Side-chain swaps in a minibinder against bacterial glutaredoxin

Target, bacterial glutaredoxin: MPMQAAEVTIYVTDYCPYCAMAKRLLTQKQARFTEINVENRDDLRAWLVKASGQRTVPQIFINGASIGGFSDLSALDKEGGLDPRLGEAPSADAPPMPR

Starting binder: GLPPGVEAIVDGPPSDVPRSADLKEVSVEDPEDEPYYAVAARFKKSPKFAIYLFVDKSLGYSDAQMRELMLREVRRIIAAAQ

Modelled complex:
Amino acid sequence: MPMQAAEVTIYVTDYCPYCAMAKRLLTQKQARFTEINVENRDDLRAWLVKASGQRTVPQIFINGASIGGFSDLSALDKEGGLDPRLGEAPSADAPPMPR
Amino acid sequence: GLPPGVEAIVDGPPSDVPRSADLKEVSVEDPEDEPYYAVAARFKKSPKFAIYLFVDKSLGYSDAQMRELMLREVRRIIAAAQ
């Protein structure tokens, strides 16, 4: 039974097919995640570009570290890197994820 | 079932499942640098609910075929939720 210590956050918009794919992948891992909709949130969109280097959604963060979008999450999983990250607790220094 | 190279994803709360008559729009997107078409169904009165199909570009499905697959999938998903 996998144990999730990590804090996972996904930033999405409405009607976003790849957001749905990312959420499905996380759900298949039995991962809990916080979903934050940025549809009308220019402040969060600006923050996302700064934090991720990307203008697109979805954007996934694990323990405050930018993973990227669905393609990045999928690649991390295929490399065997996602499960270990889900098992790592956030550090005391982890920045809070904006909402 | 869905034919080869087609995957369906339902997005939205189970409490918001629409009726087939509420289907508002089916769109087919051909995003650059992606191996799949993205087909989306949107509904009146259920703005948070969507059904997506991801259709492998290499298998030669036409626009009409993809739209028909979505209509069938919409009916199947809605019937299963009742």
């Amino acid at each position: 039974m996998p144990m999730q210590a990590a804090e996972v956050t996904i930033y999405v918009t409405d009607y976003c097919p790849y957001c749905a794919m990312a959420k499905r992948l996380l759900t298949q891992k039995q991962a809990r995640f916080t979903e934050i909709n940025v549809e009308n949130r220019d402040d969060l969109r600006a923050w996302l570009v700064k934090a991720s280097g990307q203008r697109t959604v979805p954007q996934i963060f694990i323990n405050g570290a930018s993973i990227g979008g669905f393609s990045d999450l999928s690649a991390l999983d295929k490399e065997g890197g996602l499960d270990p990250r889900l098992g790592e607790a956030p550090s005391a220094d982890a920045p809070p994820m904006p909402r | 079932g869905l034919p080869p190279g087609v995957e369906a994803i339902v997005d939205g709360p189970p409490s918001d499942v629409p009726r087939s008559a509420d289907l508002k729009e089916v769109s087919v997107e051909d995003p650059e640098d992606e191996p799949y078409y993205a087909v989306a169904a949107r509904f009146k009165k259920s703005p948070k609910f969507a059904i997506y199909l991801f259709v492998d570009k290499s298998l030669g499905y036409s626009d009409a075929q993809m739209r028909e697959l979505m209509l069938r999938e919409v009916r199947r998903i809605i019937a299963a939720a009742q």

All structures and binding outcomes described here were predicted by computer, not measured.

1. The swap Glu7→Arg reversed a charge on the binder's first strand, where the glutamate formed a salt bridge with target Arg24. The mutant ranked about level with its parent, the starting binder, and was not kept. Arg7 lay against target Met21 and Arg24, so added packing may have offset the repulsion between the arginines.

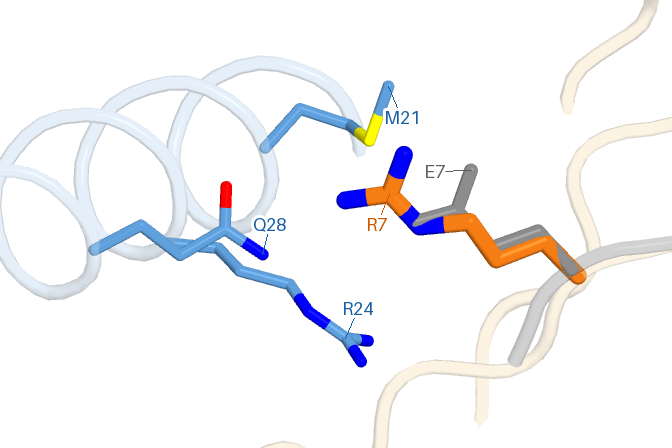
Glu7→Arg, with the old side chain in gray, the new one in orange, and target Met21, Arg24 and Gln28 in blue. Only one of the repeated predictions is pictured each time, with dashes for its possible hydrogen bonds; the discussion ignores those that don't recur across predictions.

2. Lys48→Arg altered a binder loop residue that paired with target Asp14. The prediction was essentially unchanged, and the parent stayed. Arginine made the same salt bridge, suggesting that either positive side chain could serve.

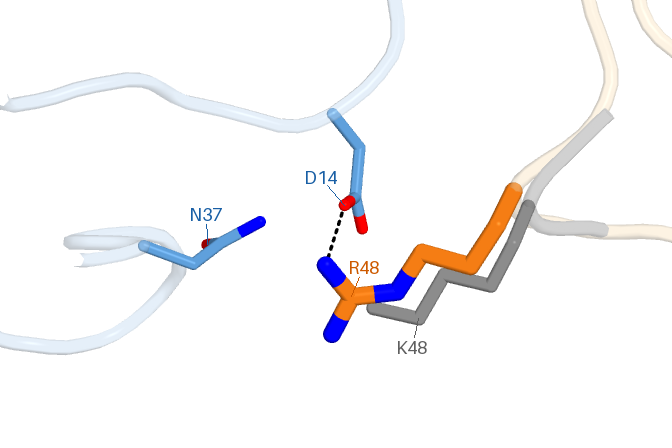
Lys48→Arg, shown with target Asp14 and Asn37.

3. Ala38→Lys, on the third strand against target Pro17, was combined with Pro47→Thr, at a loop position with no consistent target contact. This mutant came out far behind and was dropped. It could not be placed reliably on the target. A long, charged lysine may have fitted poorly against the proline ring, though neither swap was tested alone.

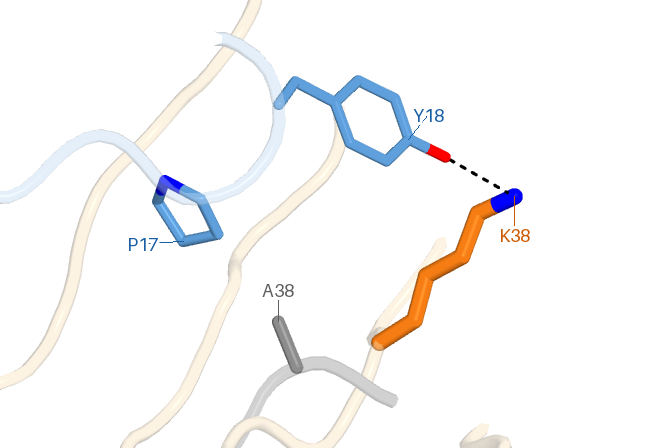
Ala38→Lys, shown with target Pro17 and Tyr18.

4. Phe54→Asp replaced a fourth-strand ring that rested on target Pro17, Tyr18 and Met21. The mutant ranked far lower than the parent. No dependable binding arrangement emerged, probably because a small, charged group was ill suited to covering this hydrophobic patch.

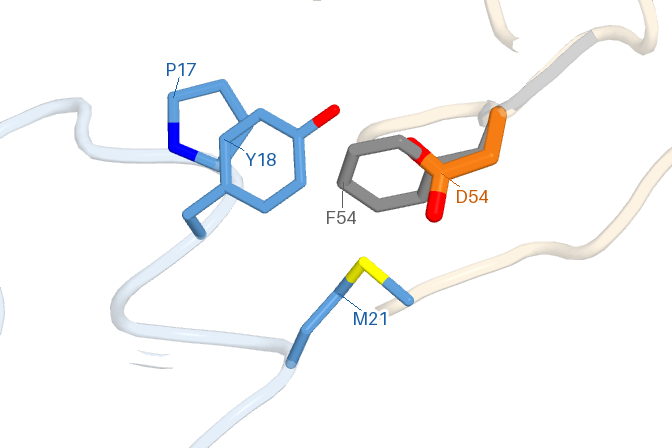
Phe54→Asp laid onto the parent's pose, with target Pro17, Tyr18 and Met21.

5. Glu7→Trp and Phe54→Arg changed both the partner of target Arg24 and the ring over target Pro17, Tyr18 and Met21. The pair fell far behind in the prediction and was discarded. Its placement was uncertain. A charge at binder position 54 was again a plausible cause, but the tryptophan could also have contributed.

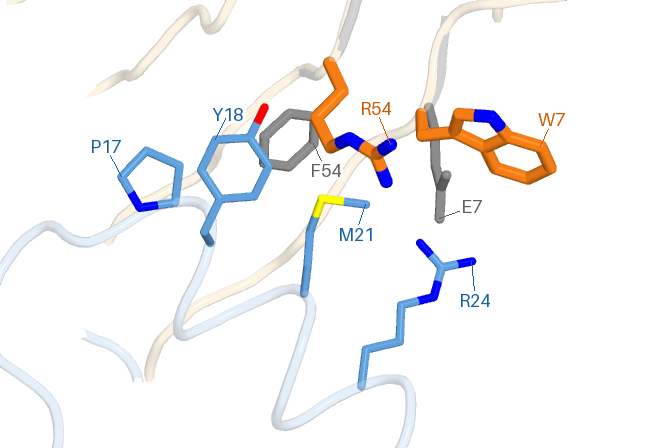
Phe54→Arg and Glu7→Trp laid onto the parent's pose, with target Pro17, Tyr18, Met21 and Arg24.

6. Pro47→Phe put an aromatic ring at a loop position that had no lasting contact with the target. The ranking hardly moved, so proline was retained. Phe47 only grazed target Tyr15, apparently burying too little surface to matter.

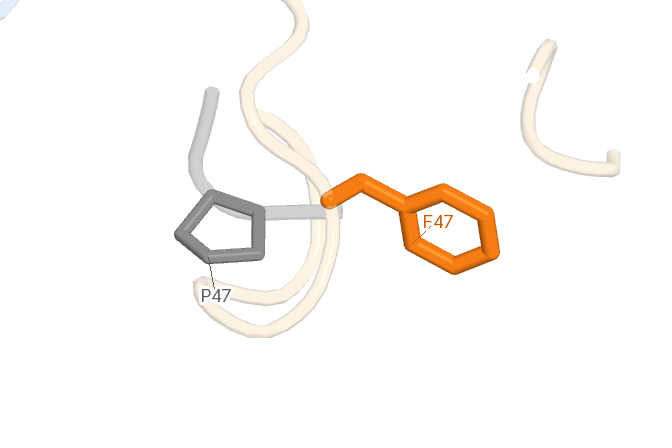
Pro47→Phe, with the parent laid onto the new pose and no target residue near enough to draw.

7. Glu7→Gln and Asp11→Tyr removed two acids from the first strand. Binder Glu7 had paired with target Arg24, while Asp11 had paired with target Lys23 and touched Ala20. The mutant ranked lower and was set aside. Its modelled position was too uncertain to assign contacts. Losing both salt bridges or adding a bulky ring might have been responsible.

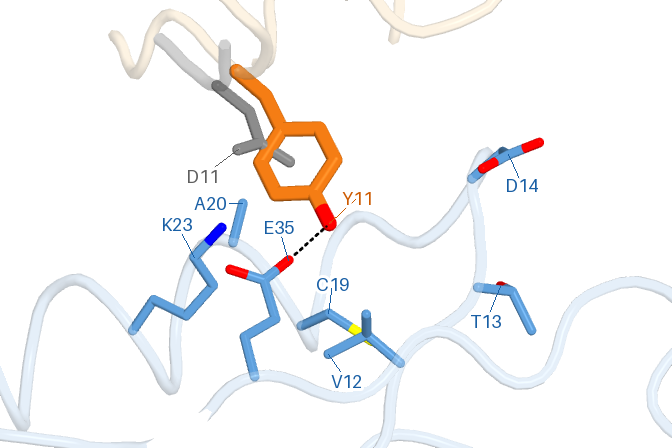
Asp11→Tyr, shown with target Val12, Thr13, Asp14, Cys19, Ala20, Lys23 and Glu35.

8. Ala50→Asn lengthened a fourth-strand residue that just brushed target Tyr15. The mutant came out far ahead in the prediction and became the parent. Asn50 hydrogen-bonded to the backbone of target Asp14, and binder Glu29 gained a hydrogen bond to target Tyr15. The amide probably secured this target loop in a way that a methyl group could not.

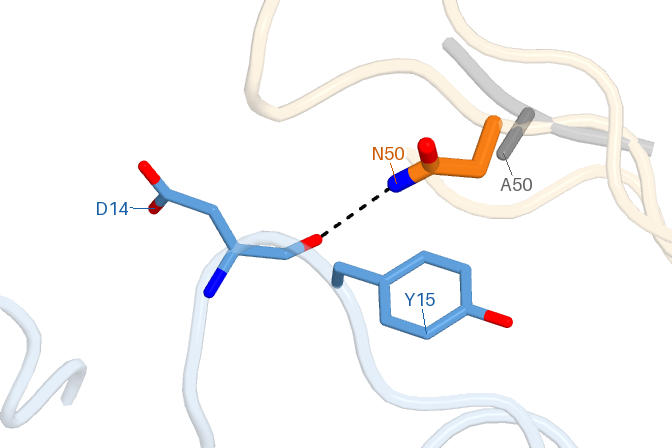
Ala50→Asn, shown with target Asp14 and Tyr15.

9. Pro47→Lys changed a residue now skimming target Asp14, and Phe54→Trp enlarged the ring on target Pro17 and Met21. The mutant roughly tied with the parent and was not adopted. The binder shifted, bringing Trp54 against target Ala20, Met21 and Arg24, while Lys47 made only glancing contacts. Gains at binder Ser27 and Glu29 may have balanced the packing lost by binder Ile9.

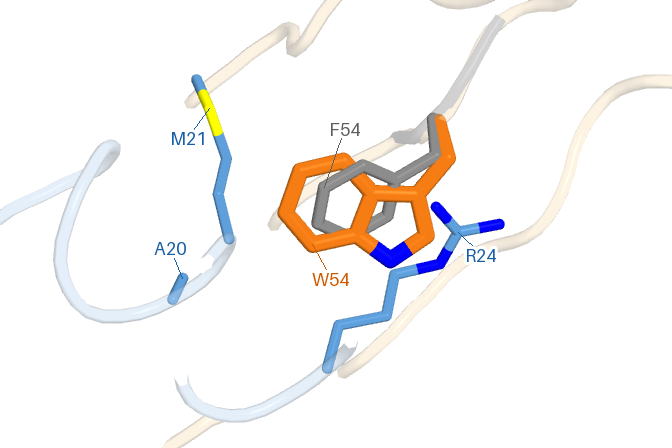
Phe54→Trp, with the parent laid onto the new pose beside target Ala20, Met21 and Arg24.

10. Glu7→His replaced the acid facing target Arg24 with a mostly neutral ring. This mutant ranked neither clearly higher nor lower, leaving the parent in place. His7 scarcely reached the arginine. Like the earlier Glu7→Arg, it suggested that this salt bridge added little to predicted binding.

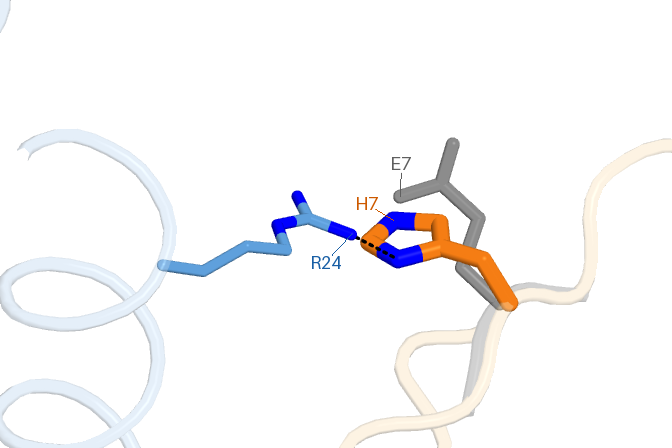
Glu7→His, shown with target Arg24.

11. Asp11→Leu removed the acid beside target Ala20 and Lys23, while Glu29→Asp shortened a second-strand residue that touched and hydrogen-bonded to target Tyr15. The prediction put the mutant far behind, and neither swap was kept. No reliable complex was obtained. The shorter acid may have failed to reach the tyrosine, but its effect could not be separated from that of the leucine.

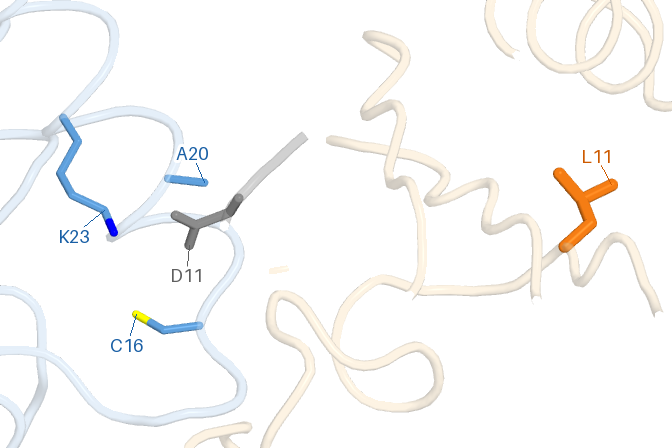
Asp11→Leu laid onto the parent's pose, with target Cys16, Ala20 and Lys23.

12. Glu29→Gln preserved the length of the side chain bonded to target Tyr15 but removed its charge. The mutant ranked far lower and was rejected. Gln29 lost the bond and only lightly touched target Pro17 and Tyr18. Binder Ser27, Pro31 and Glu34 gained contacts, while Ile9 and Asp11 lost packing on the target helix. In this parent, the carboxylate, a stronger hydrogen-bond acceptor than an amide, may have helped hold the interface in register.

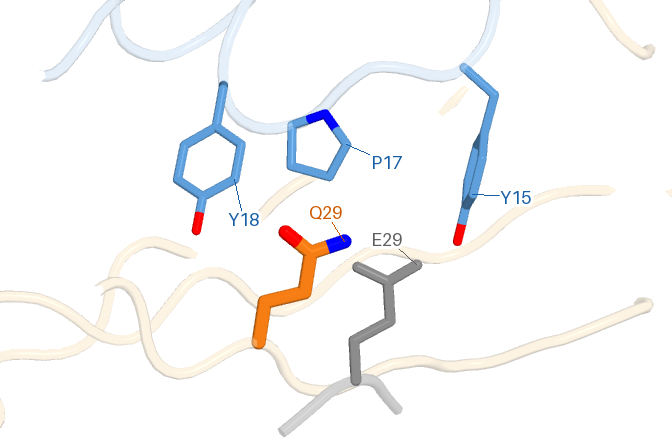
Glu29→Gln, shown with target Tyr15, Pro17 and Tyr18.

13. Asp11→Arg reversed the charge next to target Ala20 and Lys23, and Asp30→Asn neutralized a loop residue with no regular target contact. Together they came out ahead, giving a new parent. Arg11 sat near the like charge of target Lys23, and the binder shifted. Its Ser27 took over the hydrogen bond to target Tyr15 from Glu29, which settled against target Pro17 and Tyr18, while binder Ile9 left target Ala20 and Met21. Giving up the salt bridge may have allowed a better overall fit, although this mutant alone could not apportion the credit.

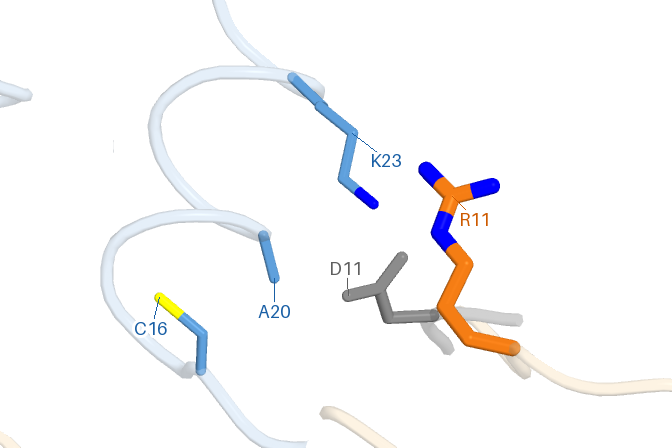
Asp11→Arg, shown with target Cys16, Ala20 and Lys23.

14. Met66→Leu altered a residue in the binder's helix that made no persistent contact with the target. The mutant ranked higher and became the parent. Leu66 also stayed off the interface, but the backbone of binder Ala40 gained a hydrogen bond to target Tyr15, and binder Asn50 lost its bond to target Asp14. The contacts did not clearly explain the gain, which may have come from repacking within the binder.

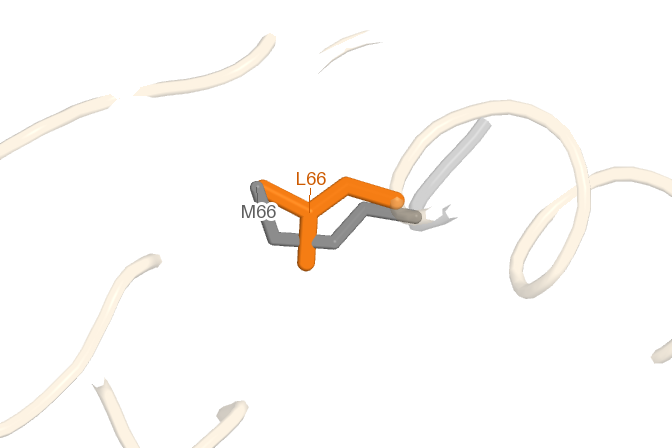
Met66→Leu, with no target residue near enough to draw.

15. Asn50→Tyr and Tyr52→Leu were made together on the fourth strand. Asn50 had rested on target Tyr15, and Tyr52 had covered target Cys16, Pro17 and Ala20 while hydrogen-bonding to the cysteine's backbone. The mutant came out behind, so the parent stood. Tyr50 supplied a bond to that backbone, but Leu52 reached only target Pro17, and binder Ser27 and Ala40 lost their bonds to target Tyr15. The relocated tyrosine apparently could not replace the original network.

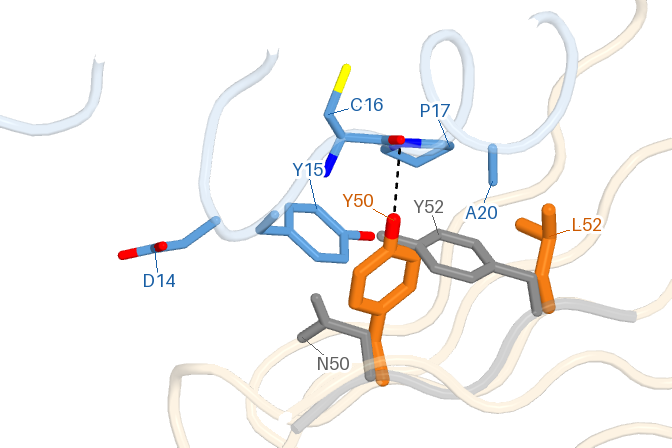
Tyr52→Leu and Asn50→Tyr, shown with target Asp14, Tyr15, Cys16, Pro17 and Ala20.

16. Arg11→Asp returned the starting acid to the position near the positive charge of target Lys23. The mutant ranked far lower, and arginine was retained. The salt bridge re-formed and the binder shifted, restoring earlier contacts of its Ile9 and Glu29 but pulling Glu29 off target Pro17, Tyr18 and Met21. This single swap showed that position 11 mattered in its own right, probably because the attractive charge pair encouraged a poorer overall placement.

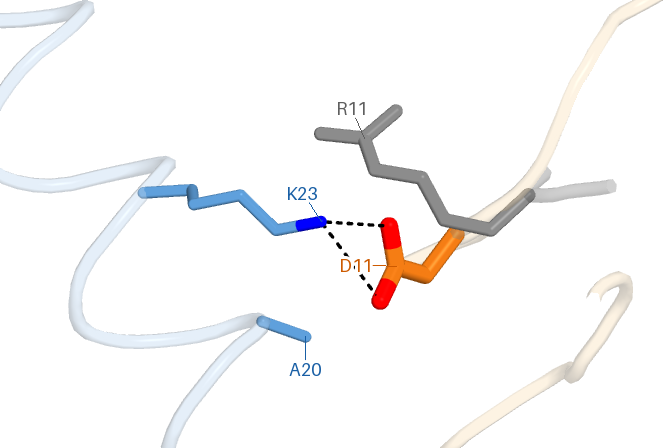
Arg11→Asp, shown with target Ala20 and Lys23.

The best design was mutant 14, which carried Asp11→Arg, Asp30→Asn, Ala50→Asn and Met66→Leu. It ranked far higher than the starting binder, and its interface was predicted with confidence.

Final binder: GLPPGVEAIVRGPPSDVPRSADLKEVSVENPEDEPYYAVAARFKKSPKFNIYLFVDKSLGYSDAQLRELMLREVRRIIAAAQ

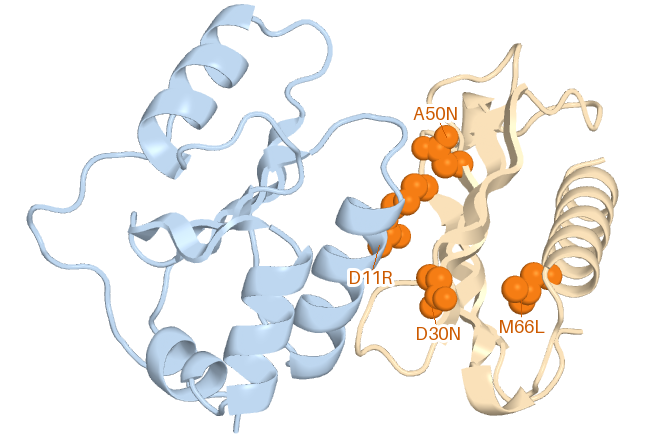
The whole final complex, with the target in pale blue, the binder in pale orange, and side chains that differ from the start as orange spheres.

The predictions favored an aromatic ring at binder position 54, finally seated on target Ala20, Met21 and Arg24, and Tyr52 against target Cys16 and Pro17. Around target Tyr15, they favored asparagine over alanine at binder position 50, with hydrogen bonds from binder Ser27 and the Ala40 backbone. Glutamate was preferred to glutamine at binder position 29, though this was tested only before the parent shifted. Arginine was preferred to aspartate at position 11 despite the nearby target lysine, and leucine to methionine at position 66, outside the interface.

Binder position 7 tolerated arginine or histidine, position 47 tolerated phenylalanine, and position 48 accepted either lysine or arginine opposite target Asp14. The predictions disfavored a charge at position 54 and, on the evidence of double mutants only, lysine at 38 or moving the tyrosine from 52 to 50. Overall, they appeared to reward a close fit over the target's Tyr15 loop and the neighboring hydrophobic patch more than the salt bridges to its Lys23 and Arg24.